# A nanobody against a bacterial heptose phosphate adenylyltransferase

The starting design was a nanobody (VHH) that lay across a largely hydrophobic surface of its target, the bacterial enzyme D-glycero-beta-D-manno-heptose 1-phosphate adenylyltransferase. All structures and binding effects described here came from computation rather than measurement.

Target sequence: MKIRESSPALRDELSQRPAEKIVFTNGVFDLLHPGHIQLLQYAREQGDILVVGVNDDASVRRLKGEKRPLFPLNERMEILAALECVDFVVPFSEDTPLQLIQALGNIDVLVKGGDYAPGQVVGRQEVEGRGGKLCLFKLAEKYSTSALIDKIVKNF

Starting nanobody: QVQLVESGGGLVQTGDSLRLSCAASGRTSFIILMGWFRQAPGKERELVAAILWSAGLTYYADFAKGRFTISRDNAKNMLYLRMSSLKPEDTAVYYCAAKVYYIRGNTLSYKIYWGQGTQVTVSS

Residues are numbered sequentially along each chain, not by an antibody scheme. The nanobody's CDR1 and CDR3 met the target helix bearing E75, I79 and A82, and CDR3 continued over the target loops around L32 and E84. CDR2 touched target L70, I149 and V153. The target's terminal F156 sat among binder side chains from the framework and all three CDRs.

Each mutant carried one swap and was compared with the working design, meaning the best design up to that point.

## CDR1 beside target F71

The binder swap I32F left predicted affinity about the same. The isoleucine had touched target L31 and I152, and the larger ring also reached F71 and I149. Elsewhere, binder F30 gained a backbone hydrogen bond to target E75, while binder S54 and G105 lost their bonds to the target backbone. Gains and losses may have cancelled, and the starting design remained the working design.

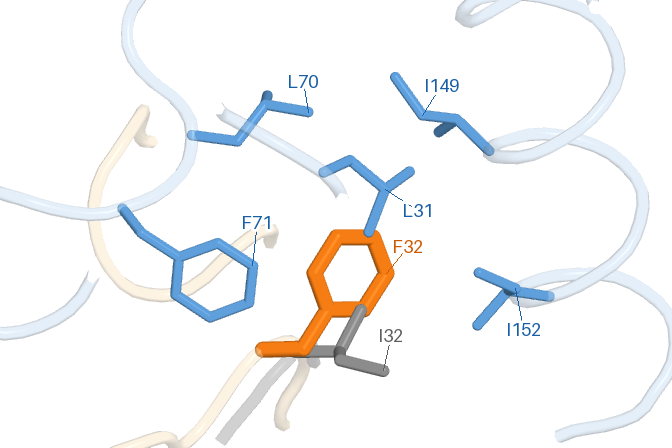
Binder swap I32F with target L31, L70, F71, I149 and I152; in the close-ups the old side chain is gray, the new one orange and the target's residues blue. Only one of the repeated predictions is pictured each time, with dashes for its possible hydrogen bonds; the text follows the consensus of the predictions, so the two can differ.

Computed binding went up with I31K. Both isoleucine and lysine only grazed target F71, but binder S54 traded its hydrogen bond with the target L70 backbone for one with E75, and binder Y101 came against target L32. Lysine may suit a mostly exposed position near the target's acidic E75 and E78, although no salt bridge appeared. This mutant became the working design.

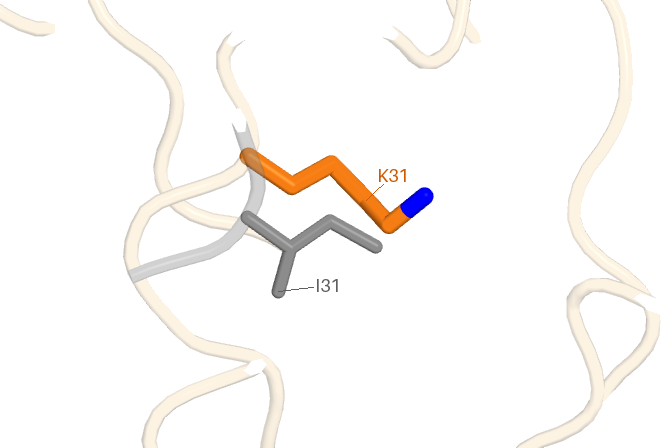
Binder swap I31K, with no target residue close enough to be drawn.

## CDR3 along the target's helix and loops

The Y102D mutant outperformed the working design in silico. Neither tyrosine nor aspartate held a steady contact with the target, and a few contacts elsewhere were lost, including that of binder I103 with target I79. Aspartate is easier to leave in water than an aromatic ring, but the contacts did not explain the gain. Y102D was carried forward alongside I31K.

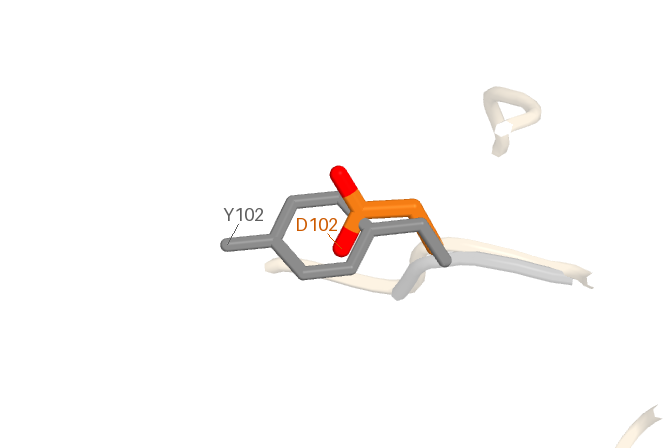
Binder swap Y102D, with no target residue within drawing range.

T107I was predicted to be harmful and was dropped. This binder position made no lasting target contact with either side chain, and the only change was that binder Y101 left target L32. Replacing a hydroxyl with hydrocarbon offered no new packing here and may have disturbed the loop.

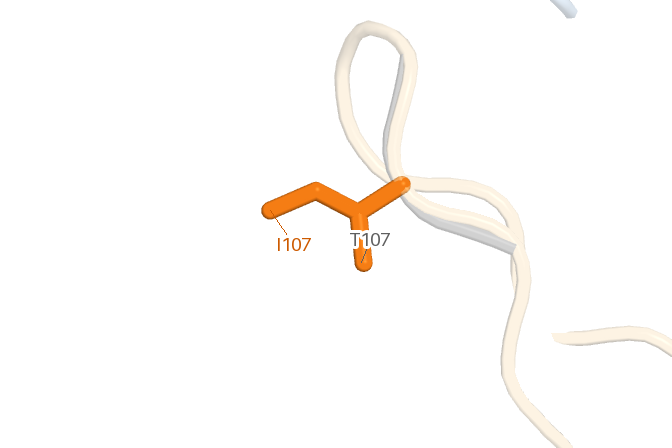
Binder swap T107I, with no target residue near enough to show.

Predicted affinity decreased sharply with G105L, which was also rejected. The binder's glycine had formed a backbone-to-backbone hydrogen bond with target E84, whereas leucine made no steady contact. Binder S54 also lost its bond to target E75. Glycine can adopt backbone angles that other residues resist, and this stretch of CDR3 may have needed that freedom.

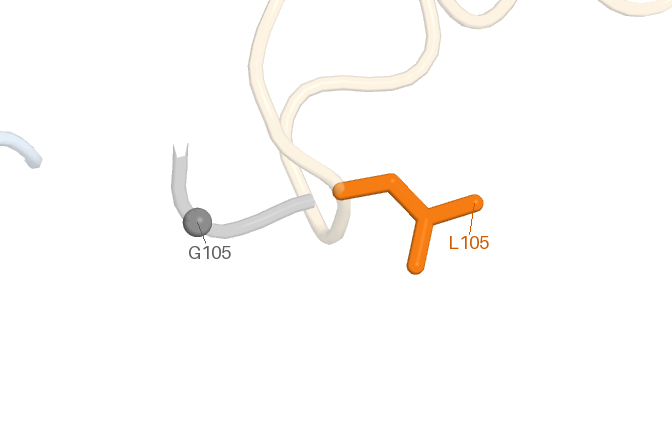
Binder swap G105L, with the old binder laid onto the new pose and no target residue close enough to be drawn.

The I103Y mutant underperformed by a wide margin in silico and was set aside. Isoleucine had rested against target A82 and L83, but tyrosine merely brushed A82. Farther away, binder L33 lost target I152 and V153. The nonpolar patch seemed to fit a compact aliphatic side chain, and the long ring may have pushed the nanobody out of register.

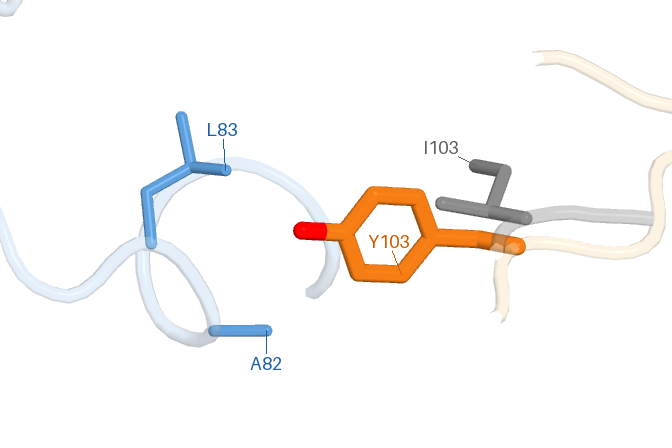
Binder swap I103Y beside target A82 and L83, with the old binder laid onto the new pose.

With N106T, computed binding went down, so asparagine stayed. It had lain against target Q41, E84 and C85 and hydrogen-bonded to the backbone of E84 and C85. Threonine still touched Q41 and C85 but made none of those bonds. Polarity alone was apparently insufficient, since a short hydroxyl lacks the reach and geometry of an amide.

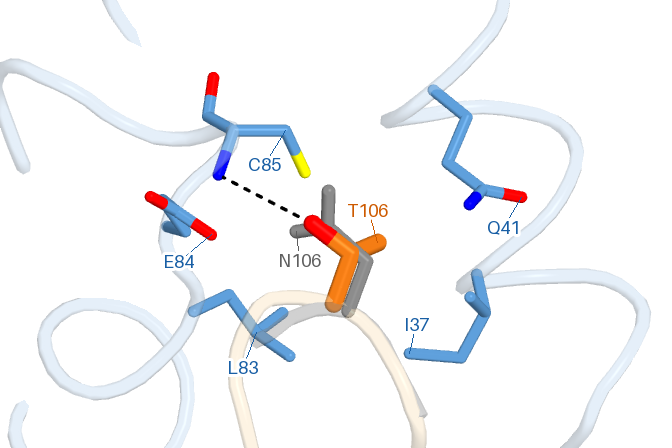
Binder swap N106T with target I37, Q41, L83, E84 and C85.

Y101W was predicted to be very harmful and was not kept. In the working design, the tyrosine touched target L32 and I79 and hydrogen-bonded to the L32 backbone. Tryptophan kept I79 and reached target L31 and F71, but gave up L32 and the bond. Binder F30 and I103 both lost target A82, suggesting that the bulkier ring was accommodated at its neighbors' expense.

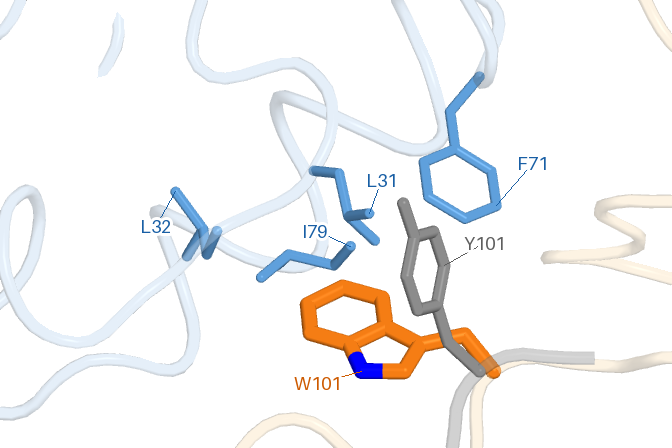
Binder swap Y101W among target L31, L32, F71 and I79, with the old binder laid onto the new pose.

## CDR2 and the target's C-terminal helix

Y59G lowered predicted affinity and was discarded. The binder's tyrosine had covered target I149 and V153, which lie on the same face of the helix. Glycine touched neither, and binder L33 lost V153 as well. The ring had probably contributed by shielding these hydrophobic side chains from water.

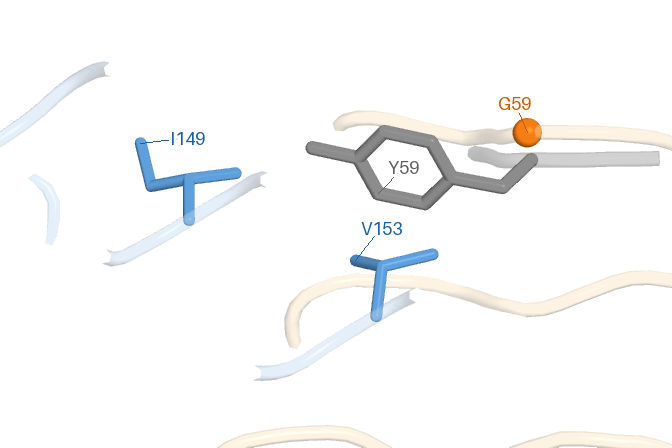
Binder swap Y59G with target I149 and V153.

## Aliphatic side chains of CDR3

Computed binding fell steeply with L108T, and leucine was retained. It had nestled against target L32, H33 and I37, while threonine only skimmed L32. Other contacts shifted too, including loss of the hydrogen bond from binder S54 to target E75. Being shorter and more polar, threonine likely could not fill the site.

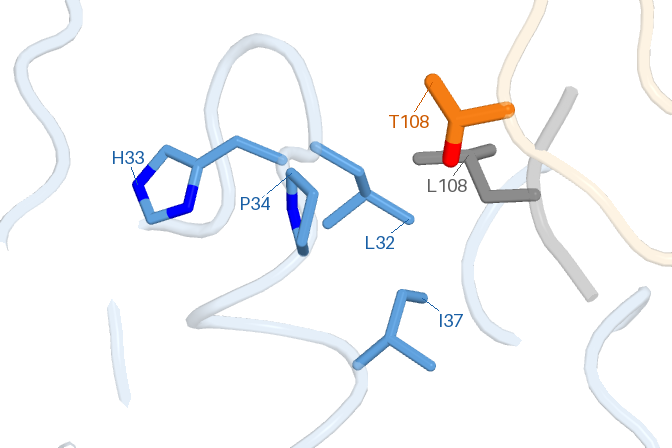
Binder swap L108T with target L32, H33, P34 and I37.

The I103D mutant badly underperformed in silico and was rejected. It could not be placed on the target with confidence, so no new contacts could be read. Where isoleucine had met target A82 and L83, aspartate would have put a charge against hydrocarbon. Taken with the tyrosine result, this suggested that both shape and nonpolar character mattered.

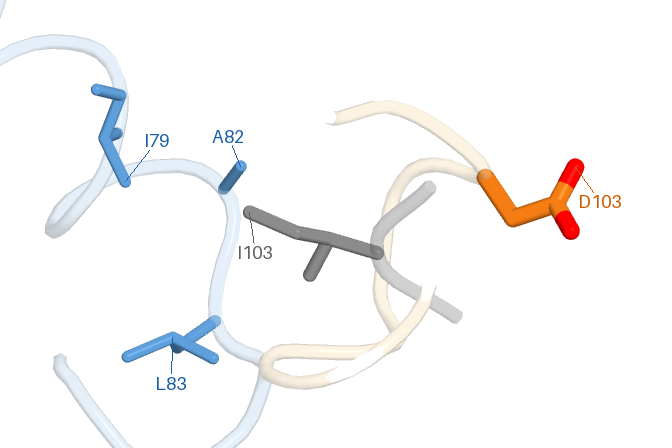
Binder swap I103D laid onto the earlier design's pose, with target I79, A82 and L83.

## Binder position 30 and the CDR3 contacts

Predicted affinity increased with F30V. Phenylalanine had leaned on target E78, I79 and A82. Valine gave up A82, kept E78 and I79, and added F71 and E75. Binder Y101 moved from target L32 to F71, and binder I103 regained target I79, although binder Y110 lost target I152. A smaller hydrophobic side chain may have let both loops settle around the helix. F30V joined I31K and Y102D in the working design.

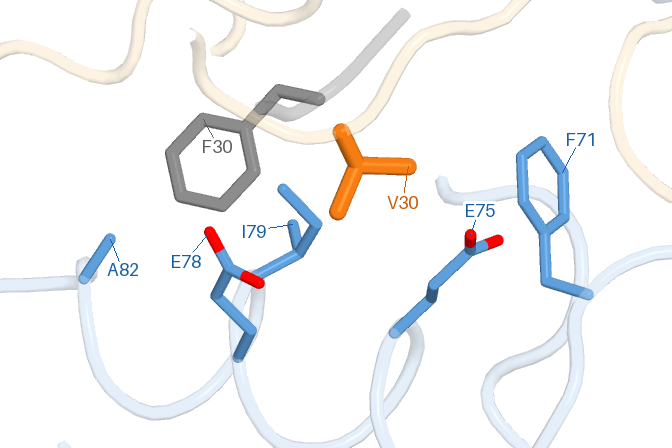
Binder swap F30V with target F71, E75, E78, I79 and A82.

N106I was predicted to be harmful and was not adopted. Like threonine, isoleucine stayed against target Q41 and C85 but lost E84 and the hydrogen bonds to the target backbone. A polar and a nonpolar replacement had now lost the same interactions, pointing to the asparagine amide as the useful feature.

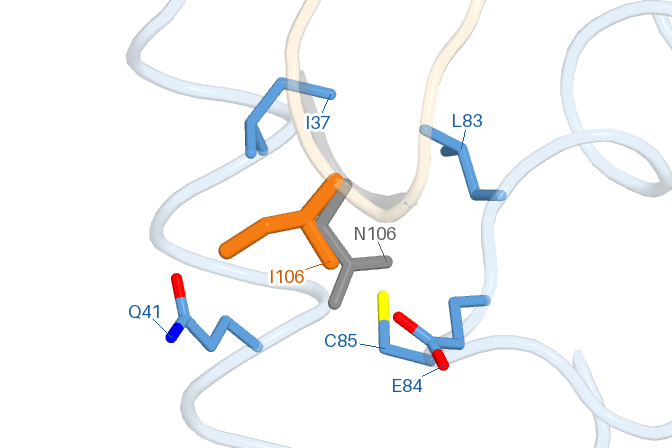
Binder swap N106I with target I37, Q41, L83, E84 and C85.

Computed binding went down with V30G, so valine remained. In place of its contacts with target F71, E75, E78 and I79, glycine made only a faint approach to I79, and binder Y101 lost target F71. Smaller was therefore not always better: the position seemed to need enough side chain to meet the helix, without the bulk of phenylalanine.

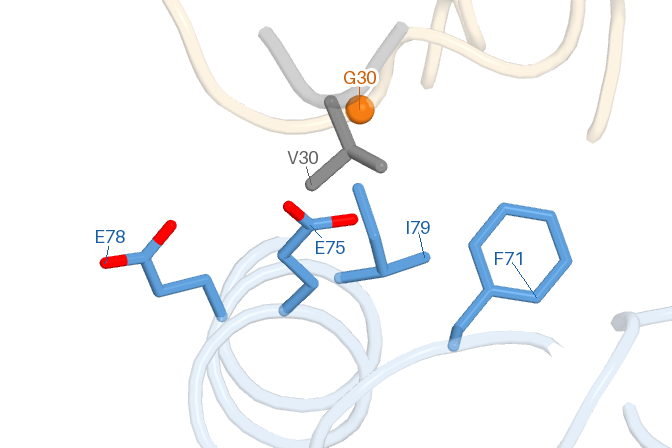
Binder swap V30G with target F71, E75, E78 and I79.

Y101Q caused a large decrease in predicted affinity and was dropped. The tyrosine now sat against target F71 and I79. Glutamine hydrogen-bonded to the target L32 backbone but lost that packing, and binder V30 lost target E75 and E78. A hydrogen bond apparently could not replace the ring, while the tryptophan mutant suggested that ring size mattered too.

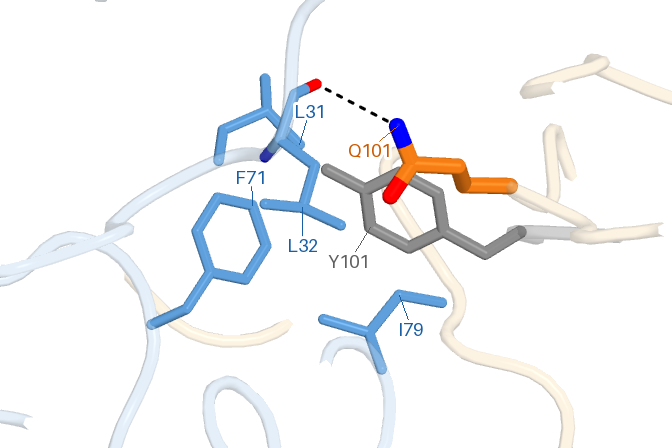
Binder swap Y101Q with target L31, L32, F71 and I79.

## Binder glycines near target F156 and E84

G35E was predicted to be severely harmful and was rejected. The binder's glycine had lain just within reach of target F156, and the mutant yielded no reliable model of the complex. Glutamate would plausibly have brought bulk and charge into the hydrophobic space holding that ring. A position with little contact may still matter for the room it leaves.

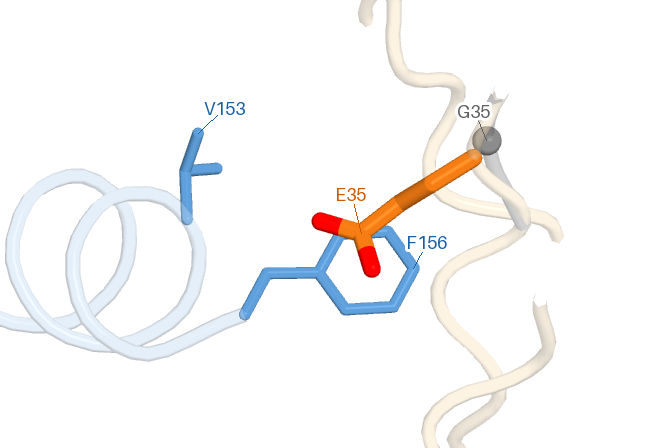
Binder swap G35E laid onto the earlier design's pose, with target V153 and F156.

The G105S mutant underperformed in silico, and glycine stayed. Serine preserved the backbone hydrogen bond with target E84 and added a further bond to that residue, so the contacts did not account for the loss. As with leucine, the cost may have come from placing a side chain where the loop preferred glycine.

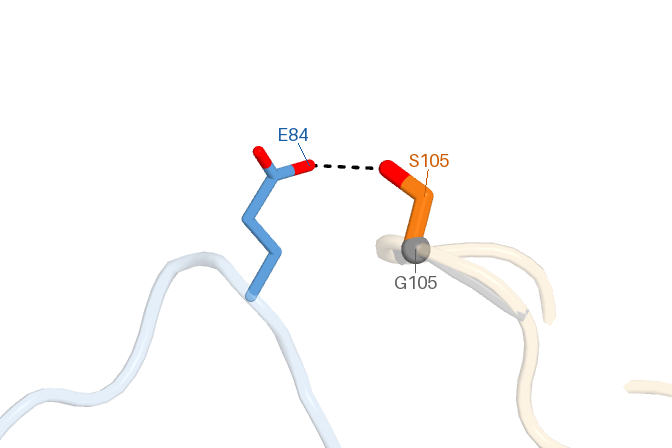
Binder swap G105S with target E84.

## What the target favors

The best design combined F30V + I31K + Y102D. It far outperformed the starting nanobody in silico, and its interface was predicted with confidence.

Final nanobody: QVQLVESGGGLVQTGDSLRLSCAASGRTSVKILMGWFRQAPGKERELVAAILWSAGLTYYADFAKGRFTISRDNAKNMLYLRMSSLKPEDTAVYYCAAKVYDIRGNTLSYKIYWGQGTQVTVSS

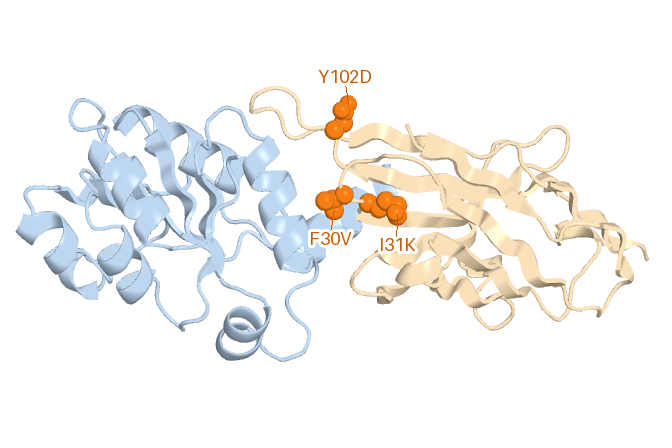
The whole final complex, with the target pale blue, the binder pale orange and the side chains that differ from the start as orange spheres.

The predictions favored closely fitted hydrophobic side chains around target F71, I79, A82 and L83: a small branched residue at binder position 30, tyrosine at 101 and isoleucine at 103. They also favored binder L108 against target L32, H33 and I37, and binder Y59 over target I149 and V153. At the target's E84–C85 loop, they preferred glycine at binder position 105 and asparagine at 106, both bonding to the target backbone.

Target F156 remained enclosed by binder L33, F37, A50, A97, K99 and I112. These were not varied, but the predictions favored leaving nearby binder position 35 as glycine. Charged residues improved computed binding at binder positions 31 and 102, which hardly met the target.

The changes to avoid, by these predictions, were larger rings at binder positions 101 and 103, charge at 35 or 103, a side chain at 105, loss of the amide at 106, a hydrophobic replacement at 107, and stripping away the nonpolar surface at 30, 59, 101 or 108.